Designing a minibinder against a bacterial glyoxalase-family protein

A phenylalanine on one of the target's helices anchors this site, beside a loop rich in glycine and valine and several lysines. The target is a bacterial member of the glyoxalase/bleomycin resistance protein/dioxygenase superfamily, and the binder is a helical protein of 93 residues. All structures and binding outcomes here are computed, not measured.

Target sequence: MITSSLQSIMIYAKDMQKTALFYTKHFNFQSNKEITDGLIELNSESGNIQILIHQAAKSLKTGQANIKLVFSVVDLNAFKQQAFENGLVFGVTHQANGYQFSNTKDPDGNSISISSRRYR

Starting binder sequence: QLASLSSADLFEYLREIAEKAKDFSELKKLAEGLSPQEQAQVLAFFLDQKELQSGGKSEIKKEVLRYAEENKQKFEQTEQIKQIYENLLARLQ

This is the structural model for those sequences.
Amino acid sequence: MITSSLQSIMIYAKDMQKTALFYTKHFNFQSNKEITDGLIELNSESGNIQILIHQAAKSLKTGQANIKLVFSVVDLNAFKQQAFENGLVFGVTHQANGYQFSNTKDPDGNSISISSRRYR
Amino acid sequence: QLASLSSADLFEYLREIAEKAKDFSELKKLAEGLSPQEQAQVLAFFLDQKELQSGGKSEIKKEVLRYAEENKQKFEQTEQIKQIYENLLARLQ
Repeated sequence: MITSSLQSIMIYAKDMQKTALFYTKHFNFQSNKEITDGLIELNSESGNIQILIHQAAKSLKTGQANIKLVFSVVDLNAFKQQAFENGLVFGVTHQANGYQFSNTKDPDGNSISISSRRYR
Repeated sequence: QLASLSSADLFEYLREIAEKAKDFSELKKLAEGLSPQEQAQVLAFFLDQKELQSGGKSEIKKEVLRYAEENKQKFEQTEQIKQIYENLLARLQ
């Protein structure tokens, strides 16, 4: 059987360094922030998914995907307070079936949630 | 008085302000005196609540966008506040 895995998400960024800083600062990604082969690589100690940042063409309208990056968080209120102190605001906490989530955007307009769904 | 609140108490206060406001005009009055950072958080709460109440059809985004543009200088005082302002603008797009 030949299999595949989701390993990386490519983000096209208006400002590669700004977008890299956003994810390393707020979502615990690690990066040397160097451009290698046209990409900045972001790696997570707590997860297996890599973020790759590519320069967006001037004509590209970013943030148009109907896809959301969902980060697992046990305590949404604590995470949101820390994020607020560091310059990132989330909306209200939404209650779903057995879990909570809250939404924000990255610098390029991509949709992000924090969610406790994993821990239900 | 606000400066003496714990982070958790402040965050709950901001949420309560956003919940109490009937419309954007009242929100601006209730948020008067808050720092630009706190105002941005109140706006994010308010926008989410109004979008939920309207099923995504609220015109409130246009009012908030106008306010943000008219007060741009306030939101560009520091790099951190500027990042919050840009995050708010992304939500309004």

The binder meets the target with helices 1, 3 and 5. Every substitution is in the binder, and each variant is built on the running best and compared with it.

Suppose glutamine goes in place of both Glu86 and Asn87. On helix 5, Glu86 forms a salt bridge with target Lys18, and Asn87 hydrogen-bonds to target Thr104 and the Lys105 backbone. Would that be a predicted upgrade for binding? No, a downgrade. Both glutamines only graze the target. Removing a charge and lengthening an amide probably spoils these polar pairings, though the share of each is unknown.

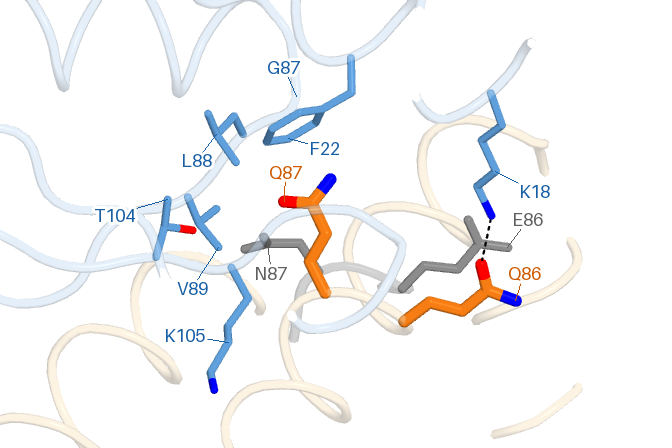
Glutamine (orange) in place of Glu86 and Asn87 (gray), with target residues including Lys18, Thr104 and Lys105 in blue. Here and below, any dashes link polar atoms that lie close in one sampled model; the text counts only contacts that most of the models share.

Take leucine in place of Gln41 and valine in place of Ala90. Gln41, on helix 3, lies against target Phe84 and Val89 and bonds to the Phe90 backbone; Ala90, on helix 5, touches target Lys105. Is predicted binding stronger or weaker? Stronger, and this becomes the running best. Leu41 rests on target Phe84, while Val90 reaches target Pro107 as well as Lys105. Better nonpolar packing plausibly outweighs the hydrogen bonds lost here and nearby, but neither substitution can be credited alone.

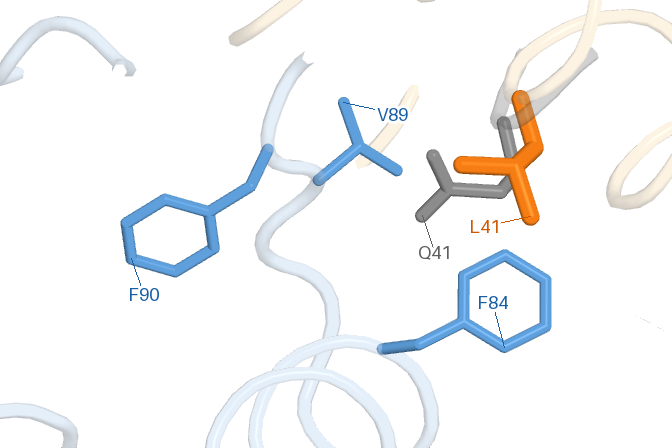
Leucine in place of Gln41, with target Phe84, Val89 and Phe90.

Consider tryptophan in place of Phe45 and glutamate in place of Arg91. Phe45, on helix 3, covers target Gly91 and Val92; Arg91, on helix 5, bonds to target Thr104 and the backbones of Val89 and Asn103. Is the pair likely to strengthen binding? No, it is predicted to weaken it greatly. The complex cannot be modelled reliably. Tryptophan may crowd the loop, and glutamate cannot donate hydrogen bonds as arginine does.

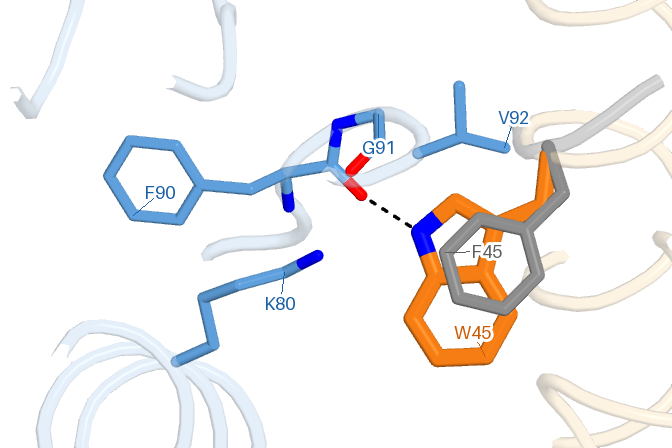
Tryptophan in place of Phe45, with target Phe90, Gly91 and Val92.

Now put tryptophan in place of Asn87, which bonds to the target's Lys105 backbone, and isoleucine in place of Arg91, with its bonds around target Thr104. Would predicted binding remain the same? No, it would fall sharply. No dependable binding arrangement emerges. Two large hydrophobic side chains probably leave the target's polar groups without suitable partners.

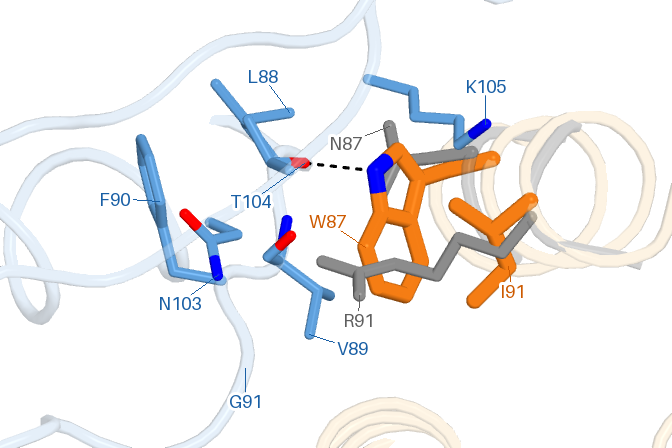
Tryptophan in place of Asn87 and isoleucine in place of Arg91, with target Val89, Asn103, Thr104 and Lys105.

Ser7, on helix 1, touches target Gln81, and Phe45 covers target Gly91 and Val92. Is threonine in place of Ser7, with aspartate in place of Phe45, harmful or helpful to the modelled complex? Very harmful. Thr7 gains a hydrogen bond to target Gln81, and Asp45 bonds to the target's Val92 backbone but leaves Gly91. The new bonds may be poor compensation for trading a broad ring for a small charged group.

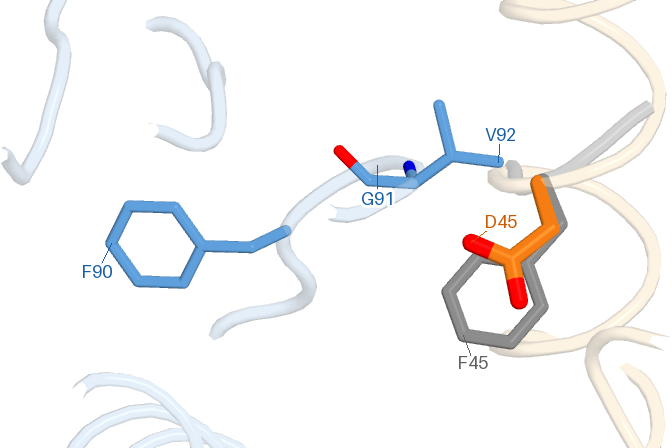
Aspartate in place of Phe45, with target Phe90, Gly91 and Val92.

Suppose lysine goes in place of Ala8, which grazes target Gln81 from helix 1, and asparagine in place of Leu52, which leans on target His94 from helix 3. Would that upgrade predicted binding? No, it is a large downgrade. Neither new residue holds a contact, and others fade, including binder Phe11 with target Lys80 and binder Gln49 with target Val92. Losing leucine's nonpolar cover of the histidine may loosen this edge.

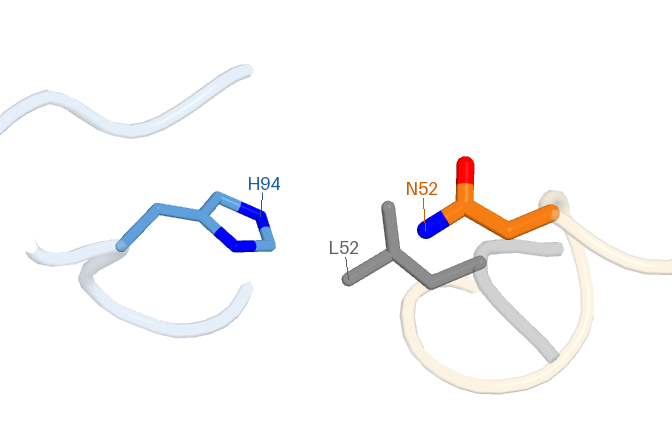
Asparagine in place of Leu52, with target His94.

Take tyrosine in place of Phe45, over target Gly91 and Val92, and phenylalanine in place of Gln83, which bonds to target Lys25 and touches Gly87 from helix 5. Is computed binding stronger or weaker? Much weaker. Tyr45 keeps the loop contacts, although binder Gln49 loses target Val92. Phe83 still touches target Gly87 but cannot hydrogen-bond to Lys25. That loss or the added hydroxyl could be responsible.

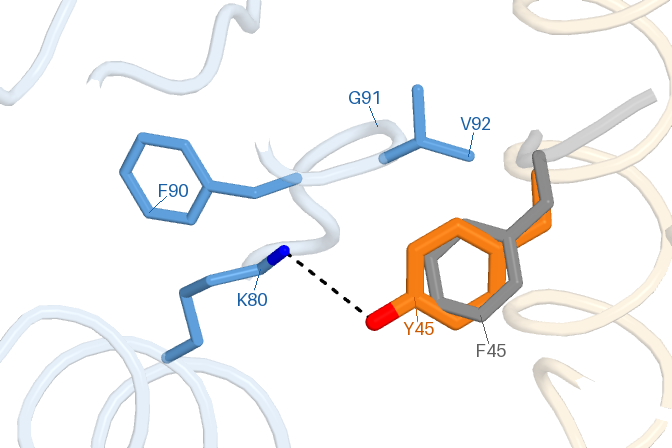
Tyrosine in place of Phe45, with target Lys80, Gly91 and Val92.

Leu41 rests on target Phe84, and Asn87 bonds to the target's Lys105 backbone. Is tyrosine in place of Leu41, with leucine in place of Asn87, likely to strengthen binding? No, the prediction is far weaker. The binder finds no convincing position. Tyrosine may be too bulky here, and leucine, though close to asparagine in size, lacks its hydrogen-bonding amide.

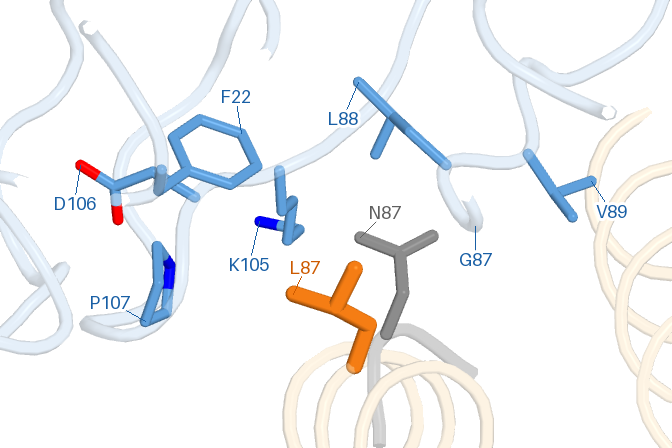
Leucine in place of Asn87, with target Val89, Lys105 and Pro107.

Put phenylalanine in place of Gln83, the partner of target Lys25, and alanine in place of Val90, which touches target Lys105 and Pro107. Would predicted binding hold steady? No, it would drop greatly. The modelled placement becomes unreliable, perhaps because helix 5 gives up a hydrogen bond and nonpolar bulk together.

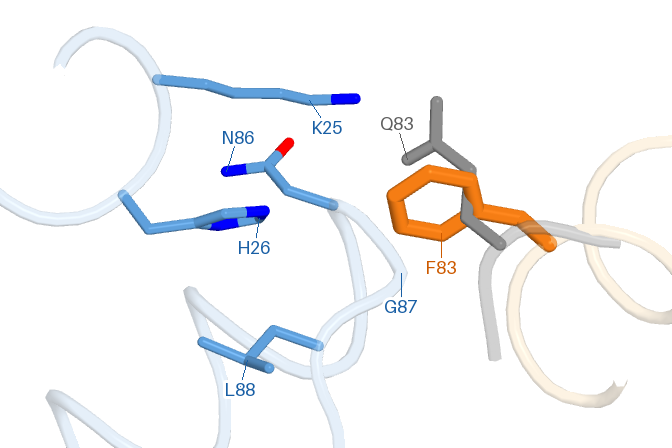
Phenylalanine in place of Gln83, with target Lys25, Asn86 and Gly87.

Gln80, on helix 5, bonds to the target's Phe84 backbone and touches Glu85. Is valine in place of Gln80 harmful or helpful in the prediction? Helpful, and it becomes the running best. Val80 only brushes the target from Phe84 to Gly87, but binder Gln37 regains a bond to the Phe84 backbone and binder Arg91 settles against target Thr104. Valine's own contacts do not explain the gain; a shorter side chain may let its neighbors seat better.

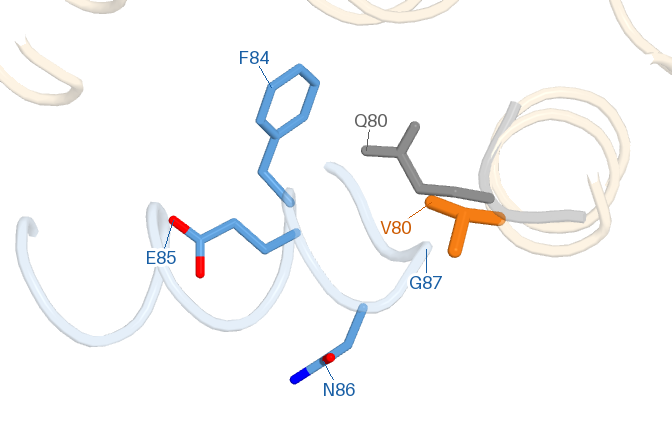
Valine in place of Gln80, with target Phe84, Glu85, Asn86 and Gly87.

Suppose methionine goes in place of Phe45 and tyrosine in place of Asp48. Both old residues touch target Gly91, Phe45 also covers Val92, and Asp48 bonds to target His94 and the Val92 backbone. Is that a predicted upgrade? No, a severe downgrade. No trustworthy complex results. Flexible methionine may substitute poorly for a flat ring, and tyrosine probably cannot reproduce aspartate's short-range bonds.

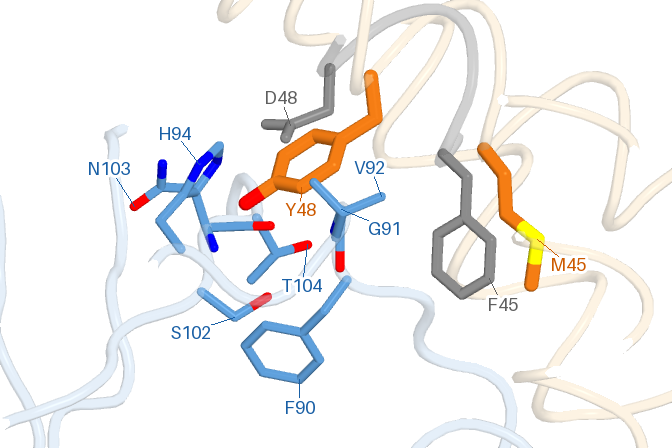
Methionine in place of Phe45 and tyrosine in place of Asp48, laid onto the earlier design's pose, with target Gly91, Val92 and His94.

Phe11, on helix 1, nestles against target Lys80, Gln81 and Phe84. With tyrosine in place of Phe11, is predicted binding stronger or weaker? Far weaker. Tyr11 keeps the first two partners but loses target Phe84, and binder Ser7 leaves target Gln81. The only addition is a hydroxyl, which suggests that this spot has little room for a polar tip on the ring.

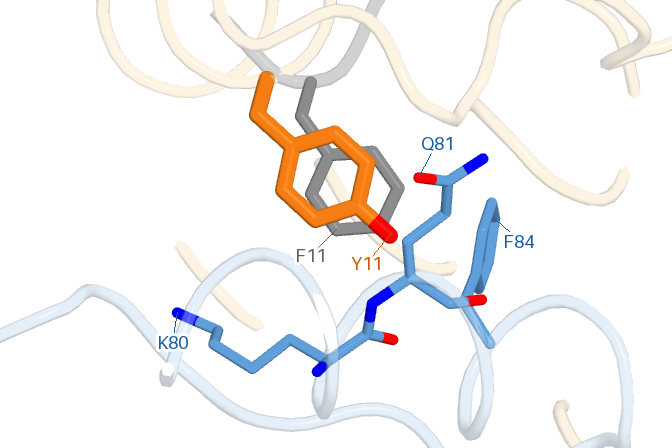
Tyrosine in place of Phe11, with target Lys80, Gln81 and Phe84.

Consider glutamate in place of Arg15, which grazes target Val92 from helix 1, and lysine in place of Gln37, which touches target Phe84 and bonds to its backbone from helix 3. Is this likely to strengthen binding? Yes, by prediction, and it becomes the running best. Glu15 forms a salt bridge with target Lys80, touches Val92 and bonds to the Thr93 backbone. Lys37 stays against target Phe84 and pairs with Glu85. Matching the target's charges probably helps, though the two contributions cannot be separated.

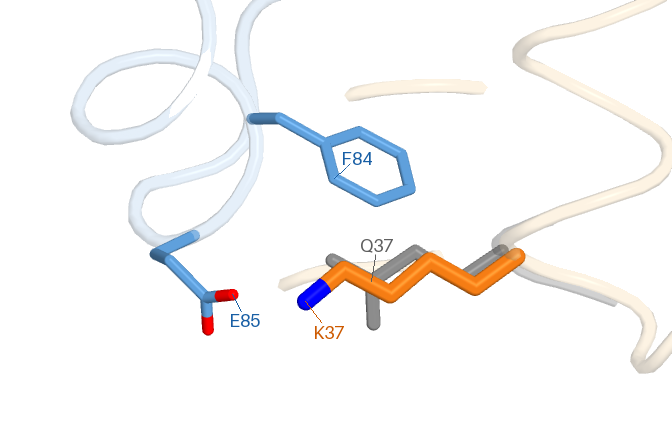
Lysine in place of Gln37, with target Phe84 and Glu85.

Gln83 bonds to target Lys25 and touches Gly87. If phenylalanine in place of Gln83 were the only difference from the running best, would predicted binding remain the same? No, it would decrease. The ring keeps target Gly87 but loses Lys25. Binder Glu15 also loses its bond to target Thr93, and binder Arg91 its packing with target Val89. This isolated substitution suggests that the lysine needs a polar partner.

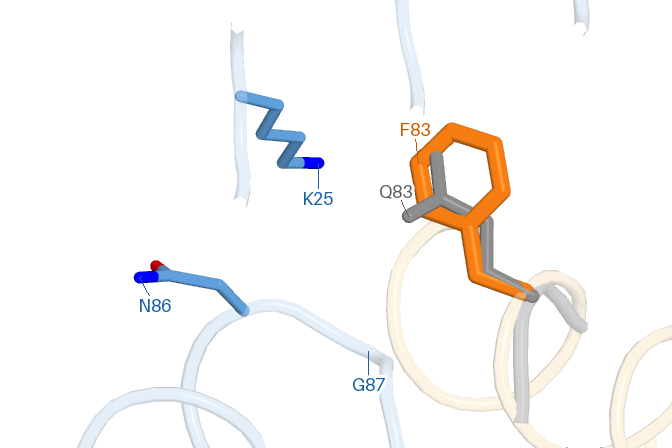
Phenylalanine in place of Gln83, with target Lys25, Asn86 and Gly87.

Ala8 sits just within reach of target Gln81, and Gln83 bonds to target Lys25. Is leucine in place of Ala8, with phenylalanine in place of Gln83, harmful or helpful to the computed complex? Very harmful. The binder's position becomes uncertain. Phe83 is already unfavorable alone, and leucine may add crowding at helix 1.

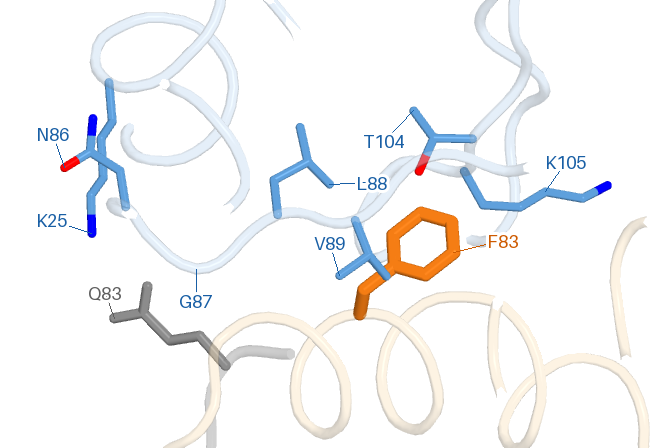
Phenylalanine in place of Gln83, laid onto the earlier design's pose, with target Lys25, Asn86 and Gly87.

Suppose leucine goes in place of Lys61, on helix 4 with no lasting target contact, and glutamine in place of Val80, which brushes the target from Phe84 to Gly87. Would predicted binding be upgraded? No, it is greatly downgraded. Gln80 bonds to the target's Glu85 backbone, and Leu61 stays off the interface. Undoing the valine probably contributes, but the contacts do not explain so large a drop.

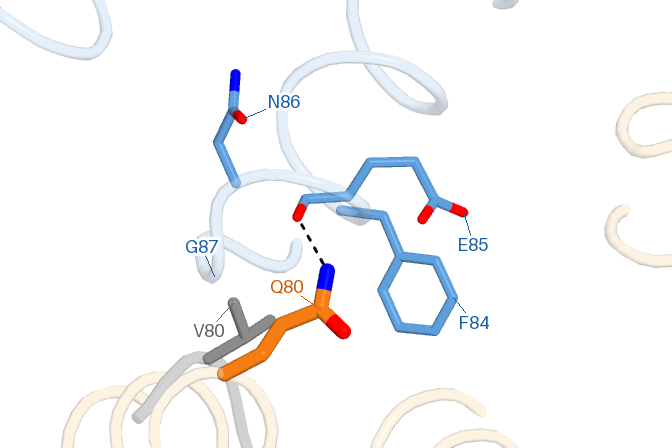
Glutamine in place of Val80, with target Phe84, Glu85, Asn86 and Gly87.

Take glutamine in place of Glu12, on helix 1, and isoleucine in place of Leu88, on helix 5; neither old residue holds a target contact. Is predicted binding stronger or weaker? Neither; it is about equal, and the running best stays. Gln12 remains clear of the target and Ile88 grazes target Val89. Binder Asn87 gains contacts with target Val89 and Thr104 while binder Arg91 loses packing there, shifts that may cancel.

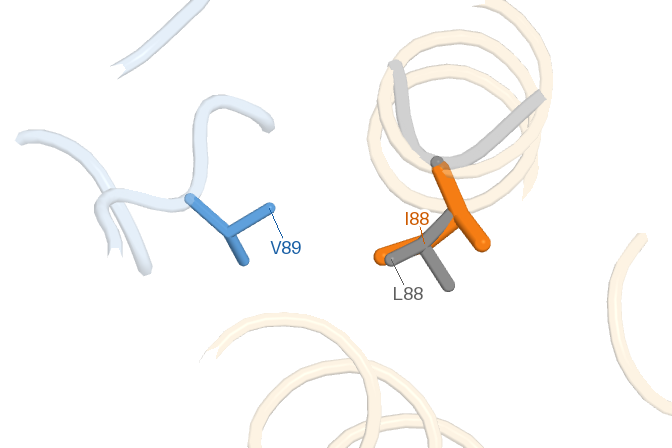
Isoleucine in place of Leu88, with target Val89.

Ile17, on helix 1, is off the interface, and Val80 lightly touches the target around Glu85. Is leucine in place of Ile17, with glutamine in place of Val80, likely to strengthen binding? No, it is predicted to weaken it. Leu17 makes no steady contact. Gln80 again bonds to the target's Glu85 backbone, while binder Val90 loses target Pro107. This fits the idea that glutamine at 80 seats helix 5 less well.

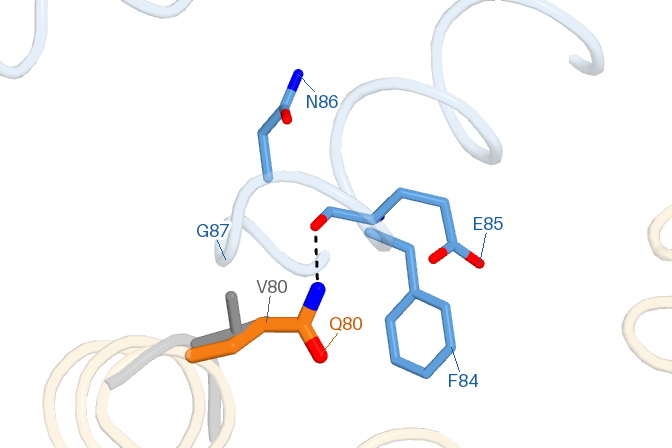
Glutamine in place of Val80, with target Phe84, Glu85, Asn86 and Gly87.

Put leucine in place of Ile17, away from the target, and phenylalanine in place of Gln83, the partner of target Lys25. Would predicted binding stay the same? No, it would fall steeply. No reliable complex is obtained. The drop exceeds that with Phe83 alone, so Leu17 may disturb the binder's own packing, though no contacts show this.

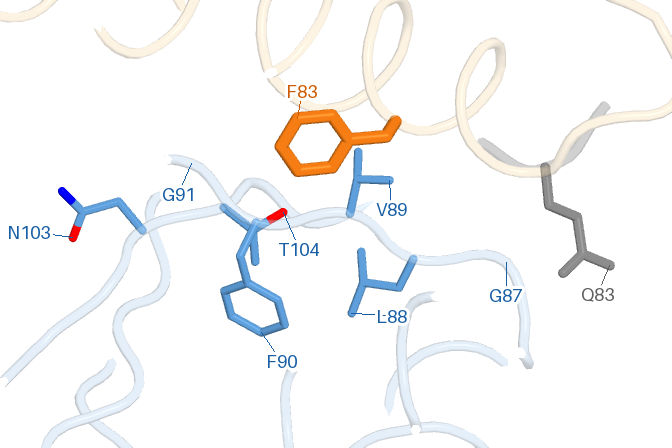
Phenylalanine in place of Gln83, laid onto the earlier design's pose, with target Gly87, Leu88 and Val89.

The best design overall carries Glu15, Lys37, Leu41, Val80 and Val90. It is predicted to bind far better than the starting design, with a confidently modelled interface.

Final binder sequence: QLASLSSADLFEYLEEIAEKAKDFSELKKLAEGLSPKEQALVLAFFLDQKELQSGGKSEIKKEVLRYAEENKQKFEQTEVIKQIYENLLVRLQ

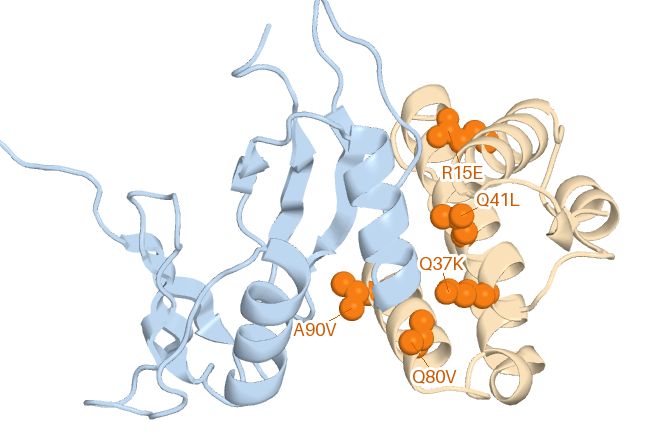
The final complex, with the target pale blue, the binder pale orange and side chains that differ from the start as orange spheres.

The predictions favor a nonpolar center: binder Phe11, Leu41 and Ile84 around target Phe84, binder Phe45 across target Gly91 and Val92, and binder Leu52 against target His94. On helix 5 they favor compact valines at 80 and at 90, the latter facing target Lys105 and Pro107.

Around that center they favor matched charges, with binder Glu15, Lys37 and Glu86 facing target Lys80, Glu85 and Lys18, respectively. They also favor keeping binder Asp48, Gln83, Asn87 and Arg91, which hydrogen-bond to the target's backbone and polar side chains.

The clearest things to avoid, each tested alone, are tyrosine at binder position 11, phenylalanine at 83 and glutamine at 80. Every replacement of binder Phe45, Asp48, Leu52, Asn87 or Arg91 also fares worse, but always alongside another substitution, so those preferences are less certain. An added hydrogen bond is no guarantee of better predicted binding, especially when it costs packing.